Side-chain swaps in an antibody against ribosomal protein bS6

The starting design was an antibody Fv set against a helix and the neighbouring strands and loop of small ribosomal subunit protein bS6, from the Patescibacteria group. All structures and binding effects described here were computed, and none was measured in an experiment.

Target sequence: MNRNYELVVILDPELKAEEQEKLLSKIKKQIAEAEGAIAEAKELGKKELAYPIRKKKAGIFYVFNFSLTSEKAASLEQKLRMEEQVLRFLLVVKETPLDKKEGDKGGK

Starting design: VH: QITLKESGPTLVKPTQTLTLTCTFSGFSQTSSNFILSWIRQPPGKALEWLALIDSDGKVNNNPSLKSRLTVTKDTSKNQVVLTMTNMDPVDTATYYCARVGVISGLLYWGQGTLVTVSS VL: DIQMTQSPSSLSTSVGDRVTITCRASQGVDEKLAWYQQKPGKAPKLLIYEAYILESGVASRFSGSGSGTDFTFTISSLQPEDVATYFCQQRDSDPYTFGQGTKLEIK

Predicted structure:
Amino acid sequence: MNRNYELVVILDPELKAEEQEKLLSKIKKQIAEAEGAIAEAKELGKKELAYPIRKKKAGIFYVFNFSLTSEKAASLEQKLRMEEQVLRFLLVVKETPLDKKEGDKGGK
Amino acid sequence: QITLKESGPTLVKPTQTLTLTCTFSGFSQTSSNFILSWIRQPPGKALEWLALIDSDGKVNNNPSLKSRLTVTKDTSKNQVVLTMTNMDPVDTATYYCARVGVISGLLYWGQGTLVTVSS
Amino acid sequence: DIQMTQSPSSLSTSVGDRVTITCRASQGVDEKLAWYQQKPGKAPKLLIYEAYILESGVASRFSGSGSGTDFTFTISSLQPEDVATYFCQQRDSDPYTFGQGTKLEIK
């Protein structure tokens, strides 16, 4: 059964753009190999961390939204732990696809 | 607020050297994810990628134009400069600078400047 | 250099119609393809990157698909504000070449 996931990835703030692209391309390929498809990807930029991670006070933030089975998501998580230039990641299940918002003005 | 603006001459004679400046704000050229690109578009024709420059000042040029292009940056002024030698009427185009996103391509563009090459 | 060939070169259709534009690469580029919208006198605007990922703030009627050499851009229901020229660009290897463009008009 496929579930919707959100992956937040925090990269080493000293990575150059080319190094970032290579690491992100690797992550995208791992999602594709698990038969996932990325529905959304955002580059949030460099942000200060609430507390240092491996002595870094900032990180470069990316967000991916995609669907995978829970077994494939666990495998992806294990592969991400092997990436030394990923300071932190957070992989969360999203409860339902975003098709409507409760009672708001229907933004546009 | 990210902005980019191209400036330079609008008329150049054949054989002269074109110098264009991209002045930008809202992002830092010392950031590790800084990439800025130059693109041109002849009137009514396809866009042509010219070059890019990264945070370290490393430049990649379109191989077909490599001998004619120089791209530099001035870290003190938030400016990137394109120089193109030996201009010809076929180089008549609108020239753009653009901020390149690491995964999203040419995300923010300047408004462009038309450069006409004629005698 | 990787050549990008768009079809059709121009298209005239009605508000509410489905629009399909194709882009073919002379060699494989995986999913490293972007789509841009350009209105007269304006710089291009990024709509879609990585073949199918919608840029933030872009209307959901726009979509993209494909991988390798063959790519499709779709507007599910044409709106008056969608009159523009649309370009694909491969981002697999330099020079990062563009298609020749597709001019979209309303009848």
């Amino acid at each position: 059964m496929n579930r919707n996931y959100e992956l937040v990835v925090i990269l080493d703030p000293e990575l150059k753009a080319e190094e970032q692209e290579k690491l992100l391309s690797k992550i995208k390929k791992q999602i594709a190999e698990a038969e996932g498809a990325i529905a959304e990807a955002k580059e949030l930029g460099k942000k200060e961390l609430a507390y240092p991670i491996r002595k870094k006070k900032a990180g470069i933030f990316y967000v991916f939204n995609f669907s995978l089975t829970s077994e494939k998501a666990a495998s992806l998580e294990q592969k991400l732990r092997m990436e030394e230039q990923v300071l932190r990641f957070l992989l969360v299940v999203k409860e339902t696809p975003l098709d409507k918002k409760e009672g708001d003005k229907g933004g546009k | 607020q990210i902005t980019l603006k191209e400036s330079g001459p609008t008329l150049v004679k054949p054989t002269q050297t074109l110098t264009l400046t991209c002045t930008f704000s809202g992002f830092s050229q010392t950031s590790s994810n800084f990439i800025l690109s130059w693109i041109r578009q002849p009137p009514g024709k396809a866009l042509e990628w010219l070059a890019l420059i990264d945070s370290d000042g490393k430049v990649n040029n379109n191989p077909s134009l490599k001998s004619r292009l120089t791209v530099t940056k001035d870290t003190s002024k938030n400016q990137v400069v394109l120089t193109m030698t030996n201009m010809d009427p076929v180089d008549t185009a609108t020239y753009y600078c653009a901020r390149v996103g690491v995964i999203s391509g040419l995300l923010y563009w300047g408004q462009g400047t038309l450069v006409t090459v004629s005698s | 250099d990787i050549q990008m060939t768009q079809s059709p070169s121009s298209l005239s259709t009605s508000v509410g119609d489905r629009v399909t534009i194709t882009c073919r690469a002379s060699q494989g580029v995986d999913e490293k393809l972007a789509w841009y919208q350009q209105k007269p006198g304006k710089a291009p605007k990024l709509l879609i990157y990585e073949a199918y990922i919608l840029e933030s703030g872009v209307a959901s009627r726009f979509s993209g698909s494909g991988s390798g050499t063959d790519f499709t851009f779709t507007i599910s229901s044409l709106q008056p504000e969608d009159v523009a020229t649309y370009f694909c660009q491969q981002r697999d290897s330099d020079p990062y070449t563009f298609g020749q463009g597709t001019k979209l008009e309303i009848k």

Residues are numbered sequentially along each chain, and those marked heavy or light belong to the antibody. Heavy Ser32 hydrogen-bonded to the target's loop backbone, while heavy Val102 and Ile103 rested against the helix. Light CDR-L2 reached across the target's Lys28, Ile38 and Glu40. Each round made one swap in the current lead, initially this design.

Round 1 introduced isoleucine in place of heavy Asn33, and predicted binding became far looser. This CDR-H1 asparagine had hydrogen-bonded to target Glu43, which an isoleucine side chain cannot do. The variant had no reliable pose, so that explanation is an inference.

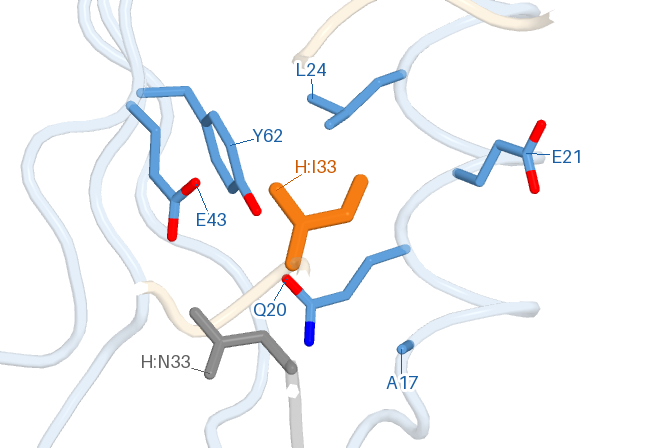
Isoleucine (orange) in place of heavy Asn33 (gray), with target residues including Ala17 and Glu43 in blue. In every panel, a dashed line is a polar contact in that particular model; the text counts only contacts that most of the models share.

In round 2, aspartate in place of heavy Ser55 sharply decreased predicted affinity. The serine, in CDR-H2, had only grazed target Lys16. An acid might seem a natural partner for lysine, but the variant could not be placed with confidence, and the contacts did not explain the loss.

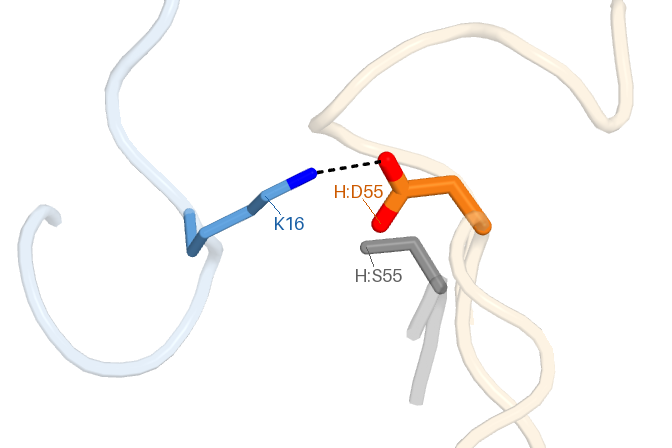
Aspartate in place of heavy Ser55, with target Lys16.

Round 3, tyrosine in place of heavy Ile103, amounted to a large downgrade in modelled binding. From CDR-H3, isoleucine had made a hydrophobic contact with target Leu24. No dependable pose emerged for tyrosine, whose ring may have been too bulky there.

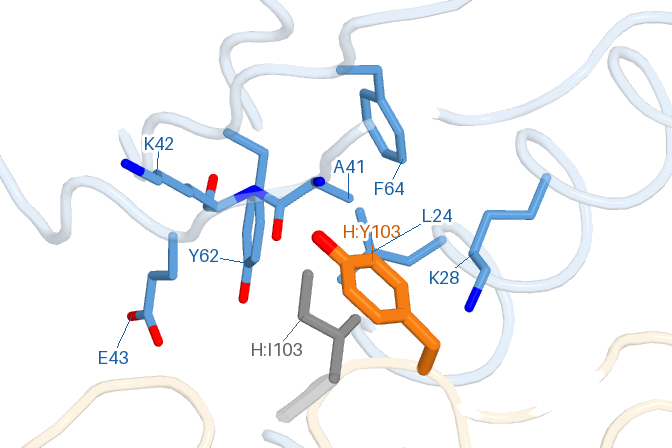
Tyrosine in place of heavy Ile103, with target Leu24, Ala41 and Tyr62.

Putting arginine in place of heavy Val102 in round 4 loosened the current lead's predicted grip. Valine had nestled against target Gln20, Glu21 and Glu43, its backbone hydrogen-bonded to Glu43. The new arrangement was uncertain, but the nearby acids apparently did not compensate for a long, charged side chain.

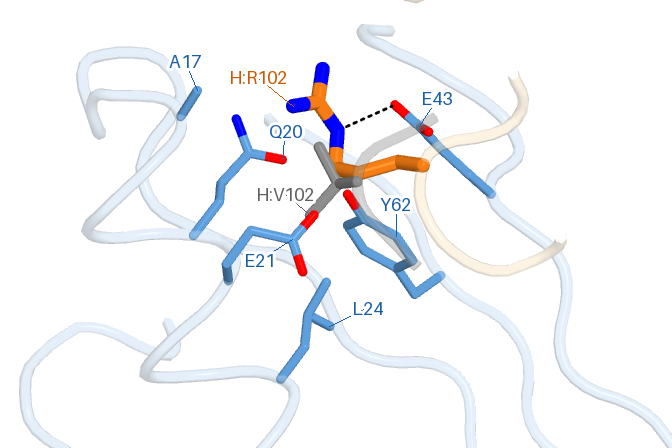
Arginine in place of heavy Val102, with target Gln20, Glu21 and Glu43.

With methionine in place of heavy Asn33 in round 5, computed affinity was greatly diminished. Like isoleucine, methionine gave no trustworthy pose and lacked the amide that had bonded to target Glu43. Both a branched and a flexible hydrophobic residue had now lost, suggesting a preference for a small polar one.

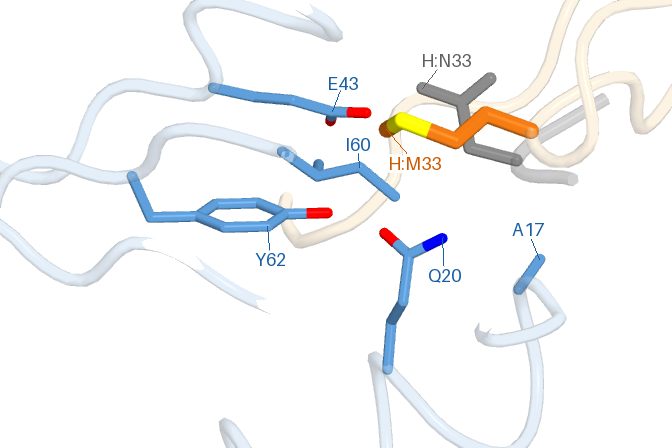
Methionine in place of heavy Asn33, laid onto the earlier pose, with target Gln20, Glu43 and Tyr62.

The round 6 variant, with glutamate in place of heavy Ile103, had far lower predicted affinity than the current lead. Its placement was unresolved, but burying a charge where isoleucine had met target Leu24 would probably be costly.

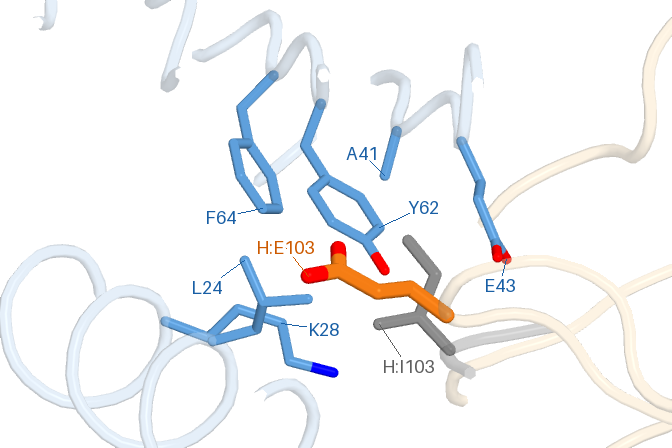
Glutamate in place of heavy Ile103, laid onto the earlier pose, with target Leu24, Lys28 and Tyr62.

When round 7 introduced leucine in place of light Tyr52, modelled binding was looser. The CDR-L2 tyrosine had lain against target Ile38. Leucine is also hydrophobic, so the ring's shape or its hydroxyl may have mattered, though there was no firm pose to confirm this.

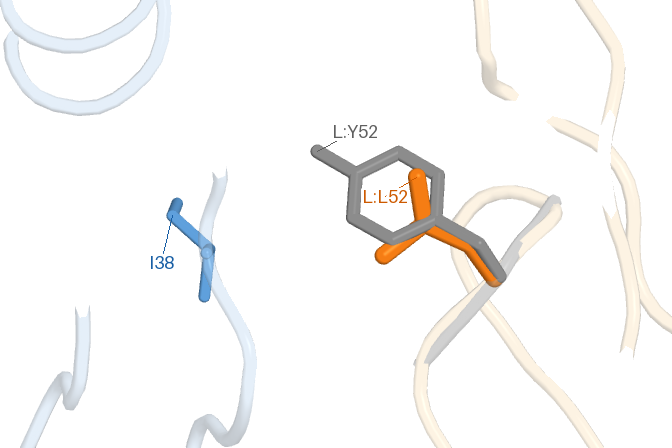
Leucine in place of light Tyr52, laid onto the earlier pose, with target Ile38.

In round 8, lysine in place of heavy Val102 greatly decreased expected affinity. As with arginine, no convincing arrangement replaced valine's fit against target Gln20, Glu21 and Glu43. Compact packing seemed to matter more here than complementary charge.

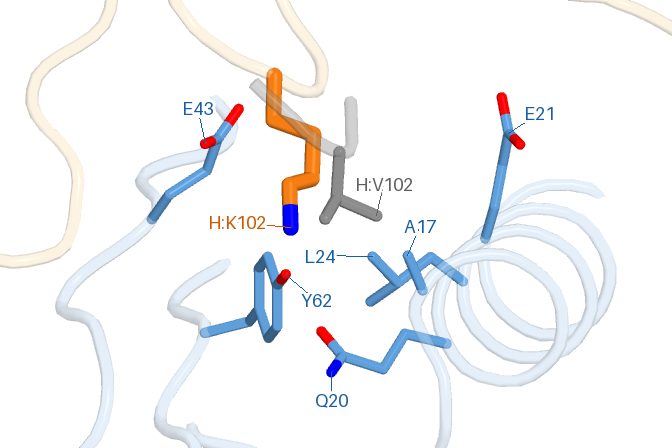
Lysine in place of heavy Val102, with target Gln20, Glu21 and Glu43.

Round 9, arginine in place of heavy Ile35, was an upgrade to predicted binding. Arginine kept this CDR-H1 position's contact with target Ala17 and added a salt bridge to Glu21, one helical turn along, which probably explains the gain. Elsewhere, heavy Val102 picked up target Tyr62, and heavy Ser32 lost its hydrogen bond to target Gln20. This variant became the current lead.

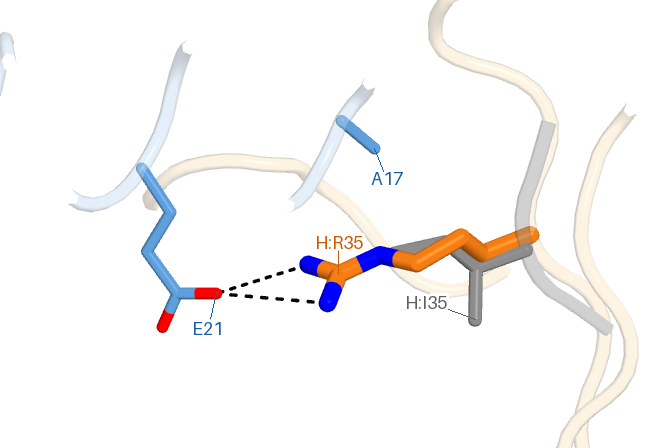
Arginine in place of heavy Ile35, with target Ala17 and Glu21.

Putting arginine in place of light Tyr49 in round 10 weakened the current lead's modelled grip. The framework tyrosine had touched target Ala41 and hydrogen-bonded to its backbone, whereas arginine formed a salt bridge with target Glu43. Light Ile53 gained contact with target Ala41, but heavy Val102, Ile103 and Ser104 lost contacts with target Ala17, Ala41 and Glu43, respectively. The new bridge apparently did not repay those losses.

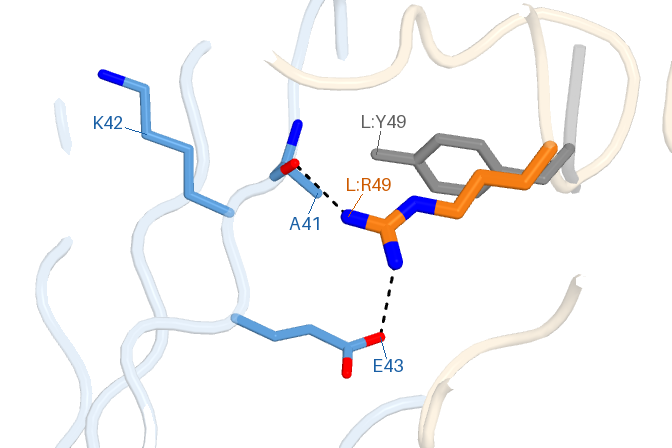
Arginine in place of light Tyr49, with target Ala41, Lys42 and Glu43.

With phenylalanine in place of heavy Val102 in round 11, computed affinity fell steeply. In the current lead, valine sat among target Ala17, Gln20, Glu21 and Tyr62. Phenylalanine yielded no credible pose, and since it is uncharged, size was the likeliest problem it shared with arginine and lysine.

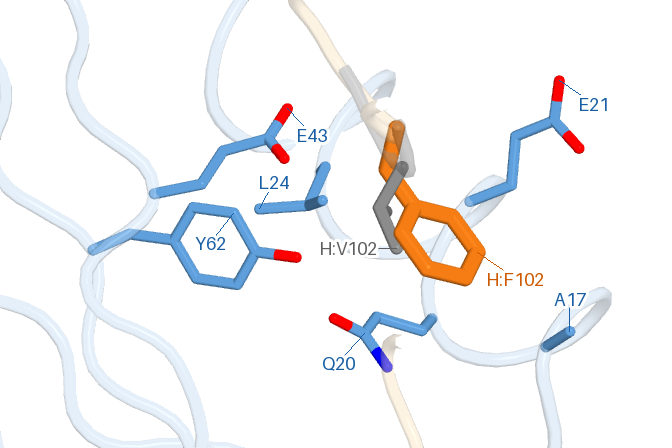
Phenylalanine in place of heavy Val102, with target Ala17, Gln20, Glu21 and Tyr62.

The round 12 variant, with phenylalanine in place of heavy Ser32, had much lower predicted affinity. Serine had hydrogen-bonded to the backbone of target Pro13 and Leu15, and its own backbone had paired with that of target Ala17. A large ring with no hydroxyl probably prevented so close an approach, although the variant's position remained uncertain.

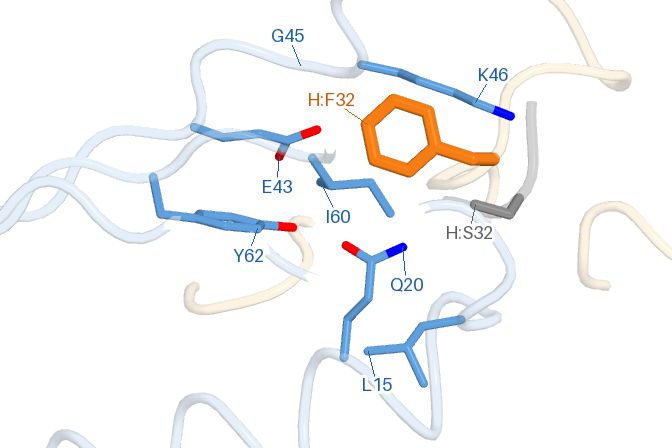
Phenylalanine in place of heavy Ser32, with target Leu15, Gln20 and Tyr62.

Round 13 introduced asparagine in place of light Arg91, and predicted binding loosened. The CDR-L3 arginine had only brushed target Glu21, and asparagine made no consistent contact. Losing a positive charge near that acid may have mattered, but such slight contact explained little.

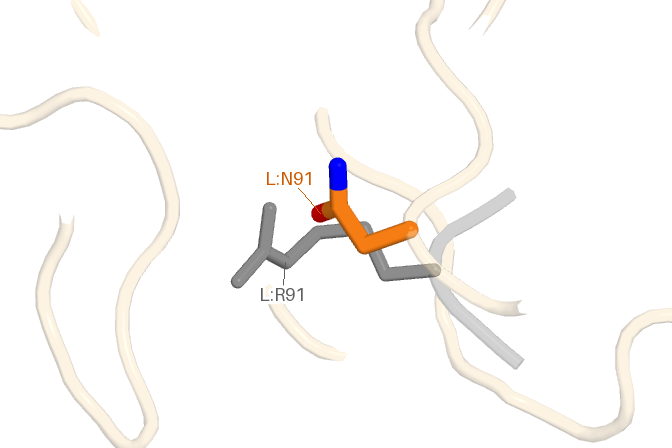
Asparagine in place of light Arg91, with no target residue near enough to draw.

In round 14, leucine in place of light Ile53 increased modelled affinity. Leucine preserved the CDR-L2 contacts with target Ile38 and Glu40 and also reached Ala39 between them. Moving the side chain's branch point probably improved its fit along the strand. The swap joined heavy Arg35 in the current lead.

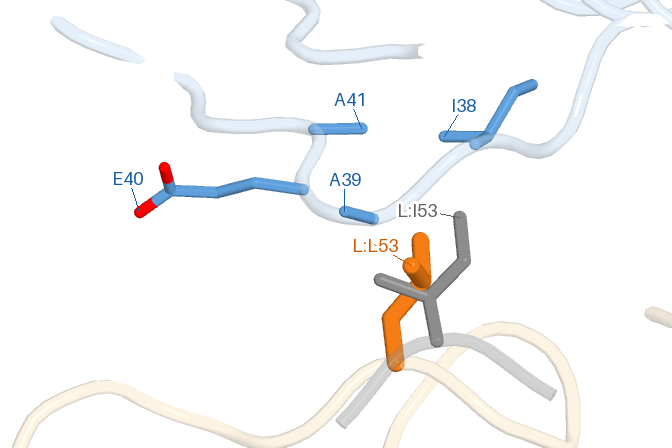
Leucine in place of light Ile53, with target Ile38, Ala39 and Glu40.

Round 15, aspartate in place of heavy Gly101, was a downgrade to expected binding. The CDR-H3 glycine had scarcely met target Glu43, while aspartate set a negative charge beside it, probably causing repulsion. Heavy Ser32 also lost its packing against target Lys16, and light Glu31 its salt bridge to target Lys28.

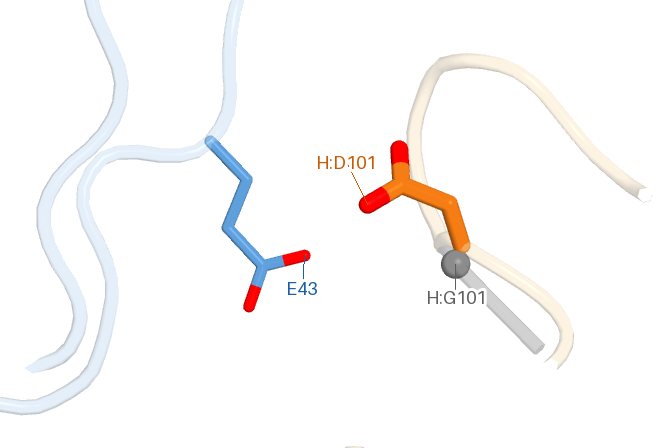
Aspartate in place of heavy Gly101, with target Glu43.

Putting tyrosine in place of light Asp94 in round 16 improved the current lead's predicted grip. The CDR-L3 aspartate had had no stable partner on the target, whereas tyrosine reached far enough to hydrogen-bond to target Glu18. Removing a negative charge near that acid may also have helped, and the swap was kept.

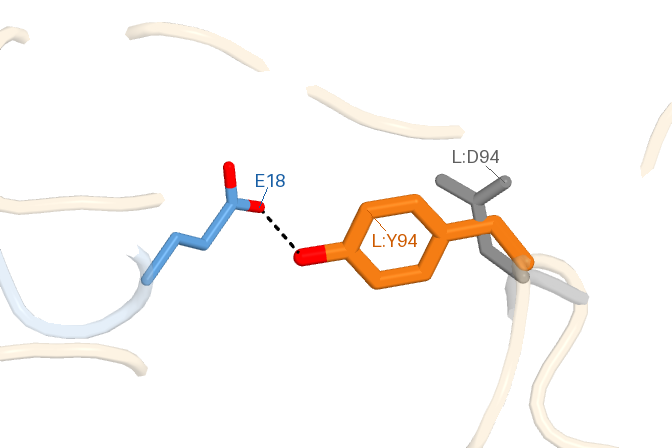
Tyrosine in place of light Asp94, with target Glu18 and the old binder laid onto the new pose.

The best design overall combined heavy Arg35, light Leu53 and light Tyr94. It was predicted to bind far better than the start, with moderate confidence in its modelled interface.

Final design: VH: QITLKESGPTLVKPTQTLTLTCTFSGFSQTSSNFRLSWIRQPPGKALEWLALIDSDGKVNNNPSLKSRLTVTKDTSKNQVVLTMTNMDPVDTATYYCARVGVISGLLYWGQGTLVTVSS VL: DIQMTQSPSSLSTSVGDRVTITCRASQGVDEKLAWYQQKPGKAPKLLIYEAYLLESGVASRFSGSGSGTDFTFTISSLQPEDVATYFCQQRDSYPYTFGQGTKLEIK

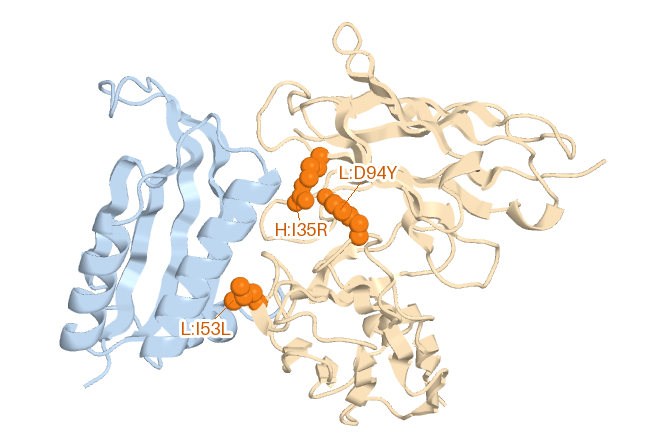
The whole final complex, with the target pale blue, the binder pale orange and side chains that differ from the start as orange spheres.

For this target, the predictions favored a compact centre: serine at heavy 32 against the target's loop backbone, valine at heavy 102 against target Ala17, Gln20, Glu21 and Tyr62, and isoleucine at heavy 103 against target Leu24. Asparagine was preferred at heavy 33, although in the final design it rested on target Ala17, so its original hydrogen bond may not be the whole reason. Along the target's strand, the preferred residues were tyrosines at light 49 and 52 and leucine at light 53.

Around that centre, the predictions favored long side chains that complemented the helix's acids: heavy Arg35 for target Glu21, with light Arg91 retained nearby, and light Tyr94 for target Glu18. Antibody acids met the target's lysines, with heavy Asp56 at Lys16, light Glu31 and Glu50 at Lys28, and light Asp30 at Lys29. The changes to avoid, by these predictions, were bulk at heavy 32, larger or charged residues at heavy 102 and 103, hydrophobic residues at heavy 33, aspartate at heavy 55 or 101, and a salt bridge at light 49 gained at the cost of existing contacts.